The starting design is a 79-residue minibinder that lays its first strand alongside a strand of the target and rests its second helix on the neighboring surface. The target is a ribosomal protein L7/L12 C-terminal domain-containing protein. All structures and binding effects here are computed, not measured, and may be mistaken.

Target sequence: MPLYEVETTSHIMIACVDDEASARGFASANYPSEEVLRVSHRPRDAWVISKNLLGLKGTLDPCATARDCLAKAQGDKLHAVRLYMQQTGCDLDGARKAIESNMATGW

Starting binder: SNITIDILFPKNPTQERAFPIFLRRALELKKRVGDKGKSIRIIPKKNYYTIAVTVPRRIAYDMADVLAEYFWEALEEGQ

Binder T4, D6 and L8 form backbone hydrogen bonds along target S10, I12 and I14. The second helix covers hydrophobic target L3, I12 and I14, while its D65 and E76 form salt bridges with target R42 and R44. Below, residues belong to the binder unless marked as the target's. Each mutant is compared with the reference, the best design so far.

Replacing A with F at position 60 and D with W at position 62 is predicted to be very unfavorable for binding. In the second helix, A60 only grazes target I12, and D62 has no stable partner. The mutant has no reliable pose, so crowding by either ring is only a possible explanation.

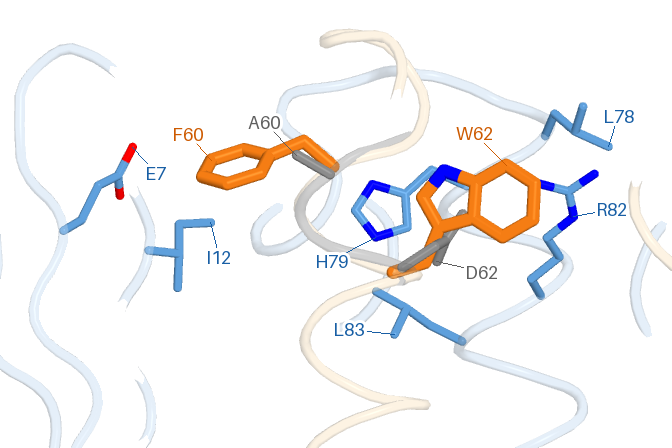
A60F and D62W are overlaid on the reference pose near target E7, I12 and R82, with old side chains gray, new ones orange and target residues blue. Throughout, dashed lines are the polar contacts of just the one model drawn; only those that persist from model to model count as bonds in the text.

With I to M at position 5, the binder's predicted hold loosens sharply. I5 lies in the first strand against target I14, and the mutant cannot be placed with confidence. Flexible methionine may support the paired strands less well than beta-branched isoleucine.

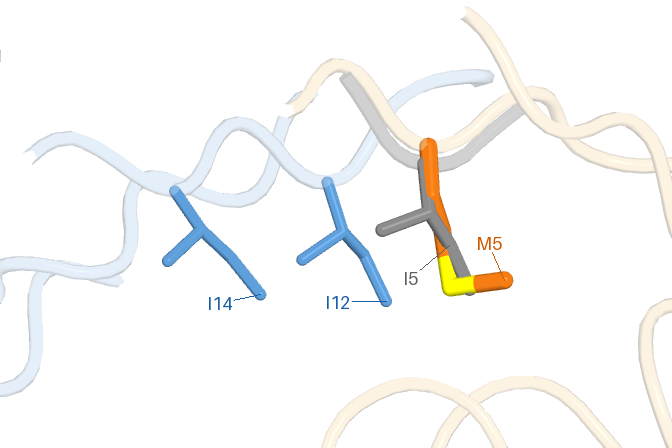
I5M is overlaid on the reference pose beside target I12 and I14.

For I to L at position 3 with Y to N at position 61, the predicted outcome is a loss of affinity. The pose shifts, though position 3 keeps its strand contacts with target S10, H11 and I12. On the helix, Y61 hydrogen-bonds to target E7 and covers target I12, whereas the shorter asparagine hardly reaches either, making it the likelier cause.

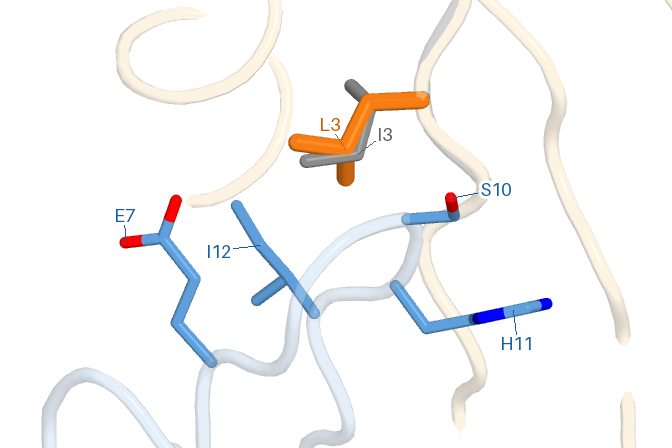
I3L appears with target S10, H11 and I12, the reference overlaid on the mutant pose.

Think of K to Y at position 45 with A to W at position 68 as a large downgrade to predicted binding. Loop residue K45 hydrogen-bonds to target N30, and helical A68 sits against target R42. No dependable pose emerges to show whether a lost bond or the bulky tryptophan matters.

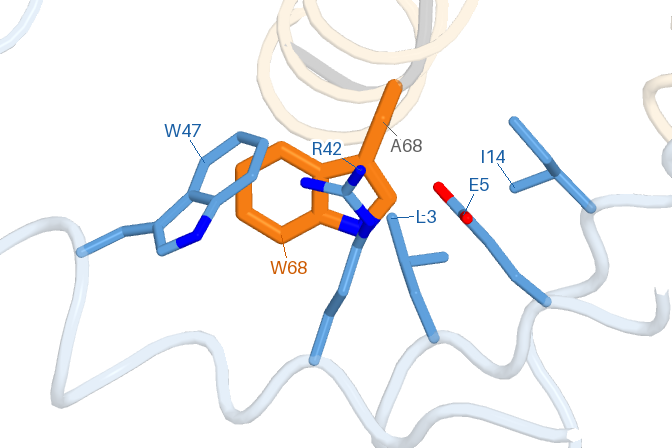
A68W is overlaid on the reference pose among target L3, I14 and R42.

The binder receives A to I at position 68 and F to L at position 71, and predicted binding improves. I68 keeps the contact with target R42 and also reaches target L3 and I14, plausibly filling hydrophobic space that alanine leaves empty. L71 retains only target L3, giving up the ring's contacts with target I14, A15 and C16. Both replacements enter the reference.

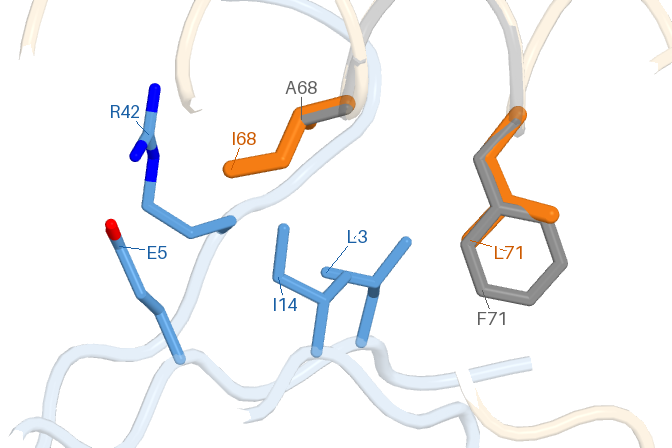
A68I and F71L appear with target L3, I14 and R42, the earlier binder overlaid on the mutant pose.

Reverting L to F at position 71 is predicted to be roughly neutral. The ring adds contact with target C16, but the pose shifts and W72 loses its hydrogen bond to the backbone of target R42. The preceding gain therefore appears to come from I68. The reference keeps L71.

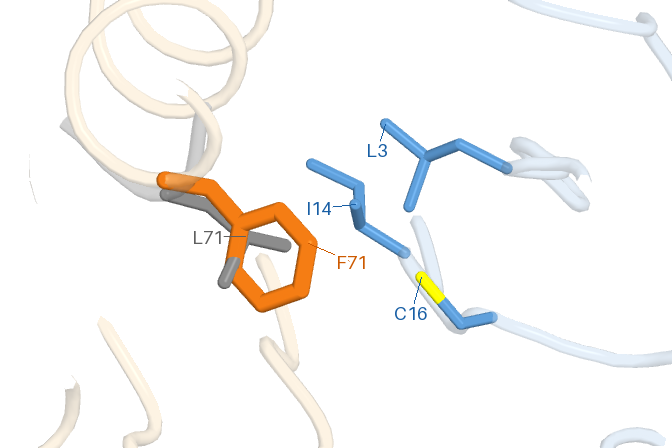
L71F is shown with target L3, I14 and C16.

With L to I at position 8, the modelled hold tightens. Both residues touch target M13, A15 and F26 and pair with the backbone of target I14, so local contacts do not explain the gain. Isoleucine's preference for strands may help. Elsewhere, Q15 gains a hydrogen bond to the backbone of target C16, while W72 loses its bond to target R42. I8 is carried forward.

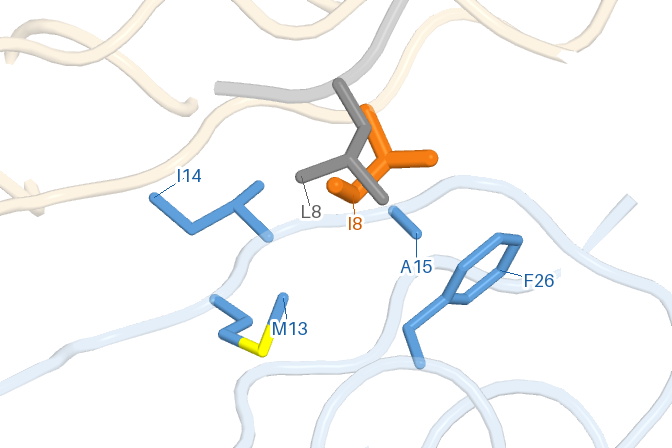
L8I is shown with target M13, I14, A15 and F26.

For L to F at position 71, now alongside I8, the prediction is a loss of affinity. The ring adds contacts with target I14 and C16, but Q15 and L75 both lose theirs with target C16. A larger residue may thus gain contacts at its neighbors' expense.

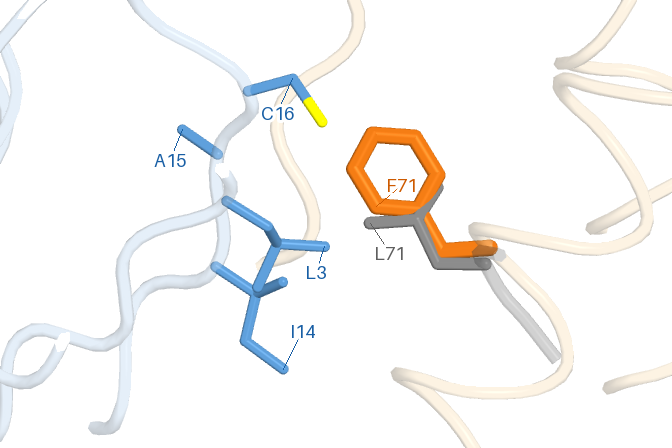
L71F is shown with target L3, I14, A15 and C16.

Think of E to R at position 76 as a major downgrade to predicted binding. Near the end of the second helix, E76 forms a salt bridge with target R44. Arginine only brushes that residue and the pose shifts, consistent with exchanging attraction for repulsion.

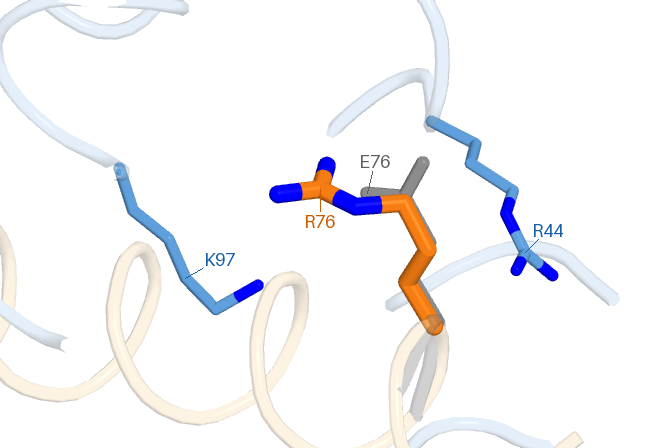
E76R appears with target R44 and K97, the reference overlaid on the mutant pose.

The binder receives A to Y at position 60 and W to L at position 72, and predicted binding declines steeply. A60 scarcely meets target I12, while W72 spreads across target L3, C16 and R44. Added bulk or lost coverage could be responsible, but there is no trustworthy pose to inspect.

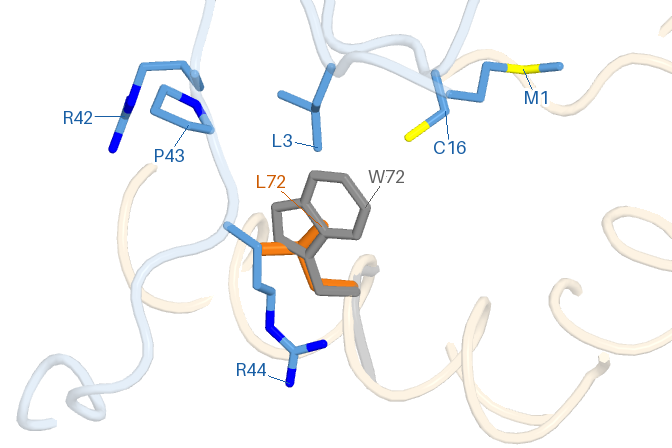
W72L is overlaid on the reference pose near target L3, C16 and R44.

Replacing A with L at position 64 is predicted to be strongly unfavorable. Alanine lightly touches target E5, I12 and I14, and leucine presses against them. The pose shifts and Y61 loses its packing against target E7, suggesting that the helix needs a small residue here to seat properly.

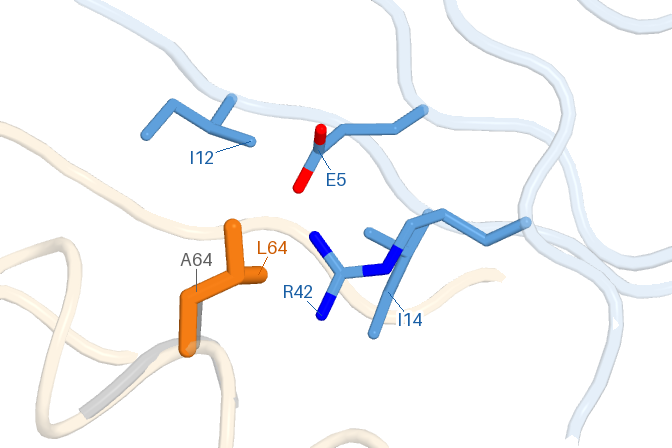
A64L appears with target E5, I12 and I14, the reference overlaid on the mutant pose.

With D to E at position 62 and W to I at position 72, the predicted hold loosens greatly. In this reference D62 rests on target L53, whereas E62 skims target S50, C63 and A64 in a shifted pose. I72 keeps target R44 but loses target L3 and C16. The missing indole is a plausible cause, though it is never removed alone.

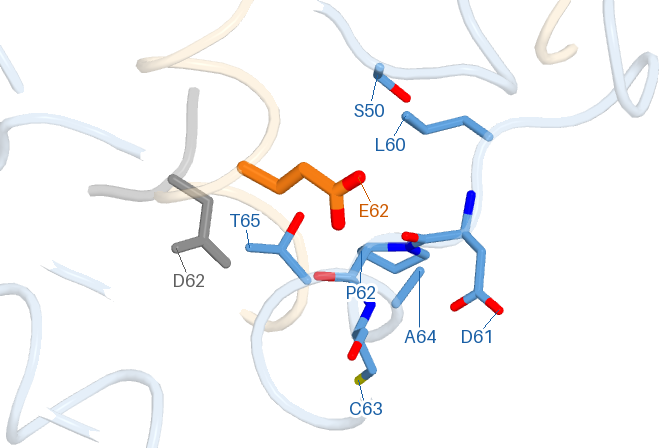
D62E is shown with target S50, C63 and A64.

For R to M at position 32 with A to L at position 60, the predicted outcome is a large loss of affinity. R32, in the first helix, has no lasting target contact, A60 just reaches target I12, and the mutant's placement is uncertain. Contacts explain little, although enlarging position 60 again accompanies a steep decline.

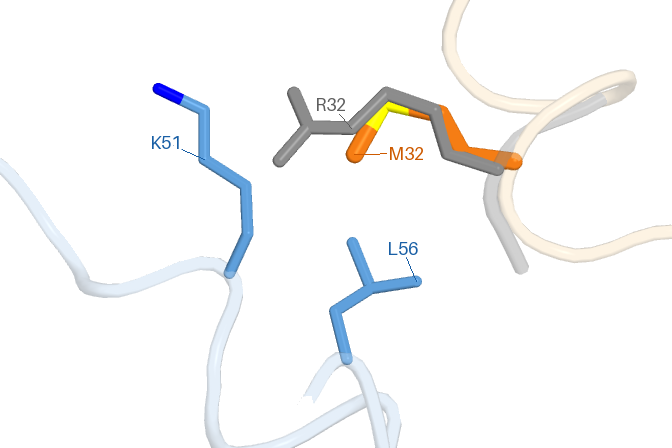
R32M is overlaid on the reference pose near target K51 and L56.

Think of Y to R at position 61 as a downgrade to predicted binding. As the pose shifts, tyrosine's contacts with target E7 and I12 give way to a salt bridge with target E5. Arginine also approaches the positive target R42, so repulsion and lost packing may outweigh the new bridge.

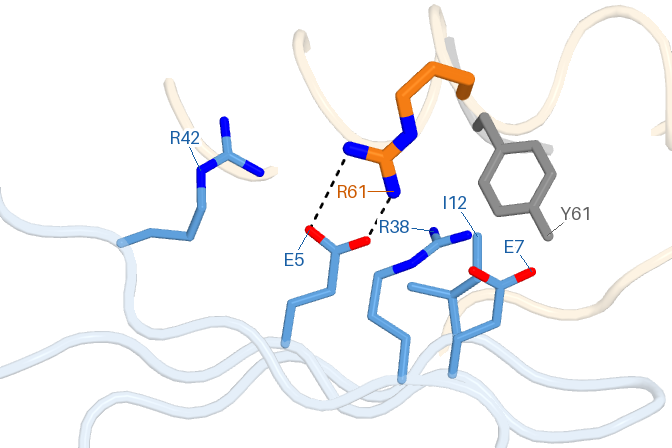
Y61R is shown with target E5, E7, I12 and R42.

The binder receives E to D at position 73 and E to M at position 76, and predicted binding declines. Either acid at position 73 merely grazes target R44. M76 trades the salt bridge with that arginine for contact with target M1, and in the shifted pose I68 leaves target L3. The new nonpolar contact apparently does not repay these losses.

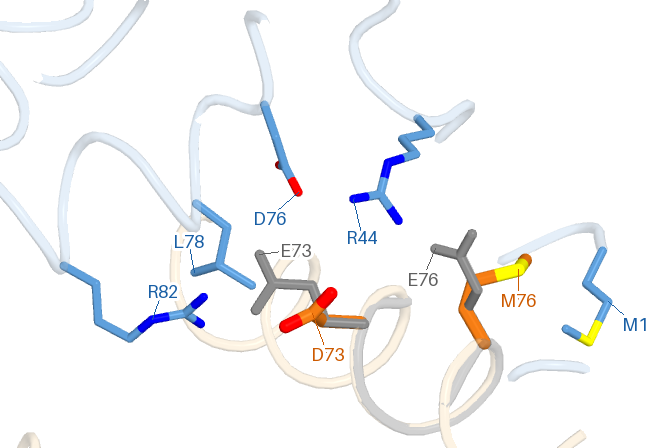
E73D and E76M appear with target M1 and R44, the reference overlaid on the mutant pose.

Replacing N with T at position 12 and T with I at position 50 is predicted to be favorable. Loop position 12 has no persistent target contact before or after, and I50, in the third strand, gains only a faint one with target N30. The pose shifts, bringing I68 against target E5 and taking I5 off target I12. The benefit may be indirect and cannot be assigned to either replacement. Both are kept.

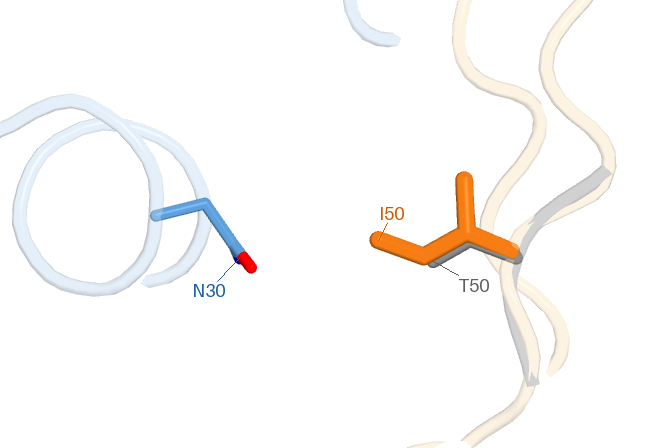
T50I appears with target N30, the earlier binder overlaid on the mutant pose.

With I to V at position 3 and D to P at position 65, the predicted hold loosens markedly. The pose shifts, and valine keeps target H11 and I12 but loses target S10. Proline removes an acid near target E5, but also the salt bridge with target R42. Lacking a backbone amide hydrogen, it may distort the helix as well.

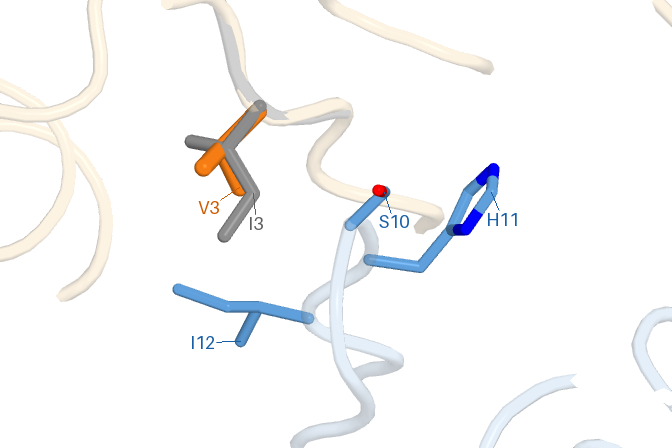
I3V appears with target S10, H11 and I12, the reference overlaid on the mutant pose.

The best design carries I8, T12, I50, I68 and L71. It is predicted to bind far better than the starting design, with a confidently modelled interface.

Final binder: SNITIDIIFPKTPTQERAFPIFLRRALELKKRVGDKGKSIRIIPKKNYYIIAVTVPRRIAYDMADVLIEYLWEALEEGQ

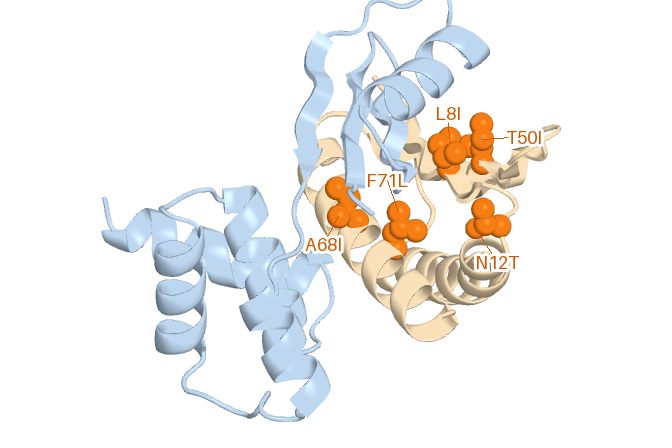
The final complex shows the target in pale blue and the binder in pale orange, with side chains that differ from the start as orange spheres.

The predictions favor a binder that pairs a strand with target S10 through I14, with beta-branched isoleucine at positions 5 and 8. On the helix, they favor isoleucine at 68 over target L3 and I14, a small alanine at 64, and leucine at 71 once I8 is present. They also favor tyrosine at 61 against target E7 and I12, and glutamate at 76 facing target R44. Evidence from paired replacements, which is less certain, supports keeping the broad W72, the acidic D65 near target R42 and a small residue at 60. The changes to avoid are added bulk where the helix already lies close, proline within that helix, and removal of the acids that meet the target's arginines.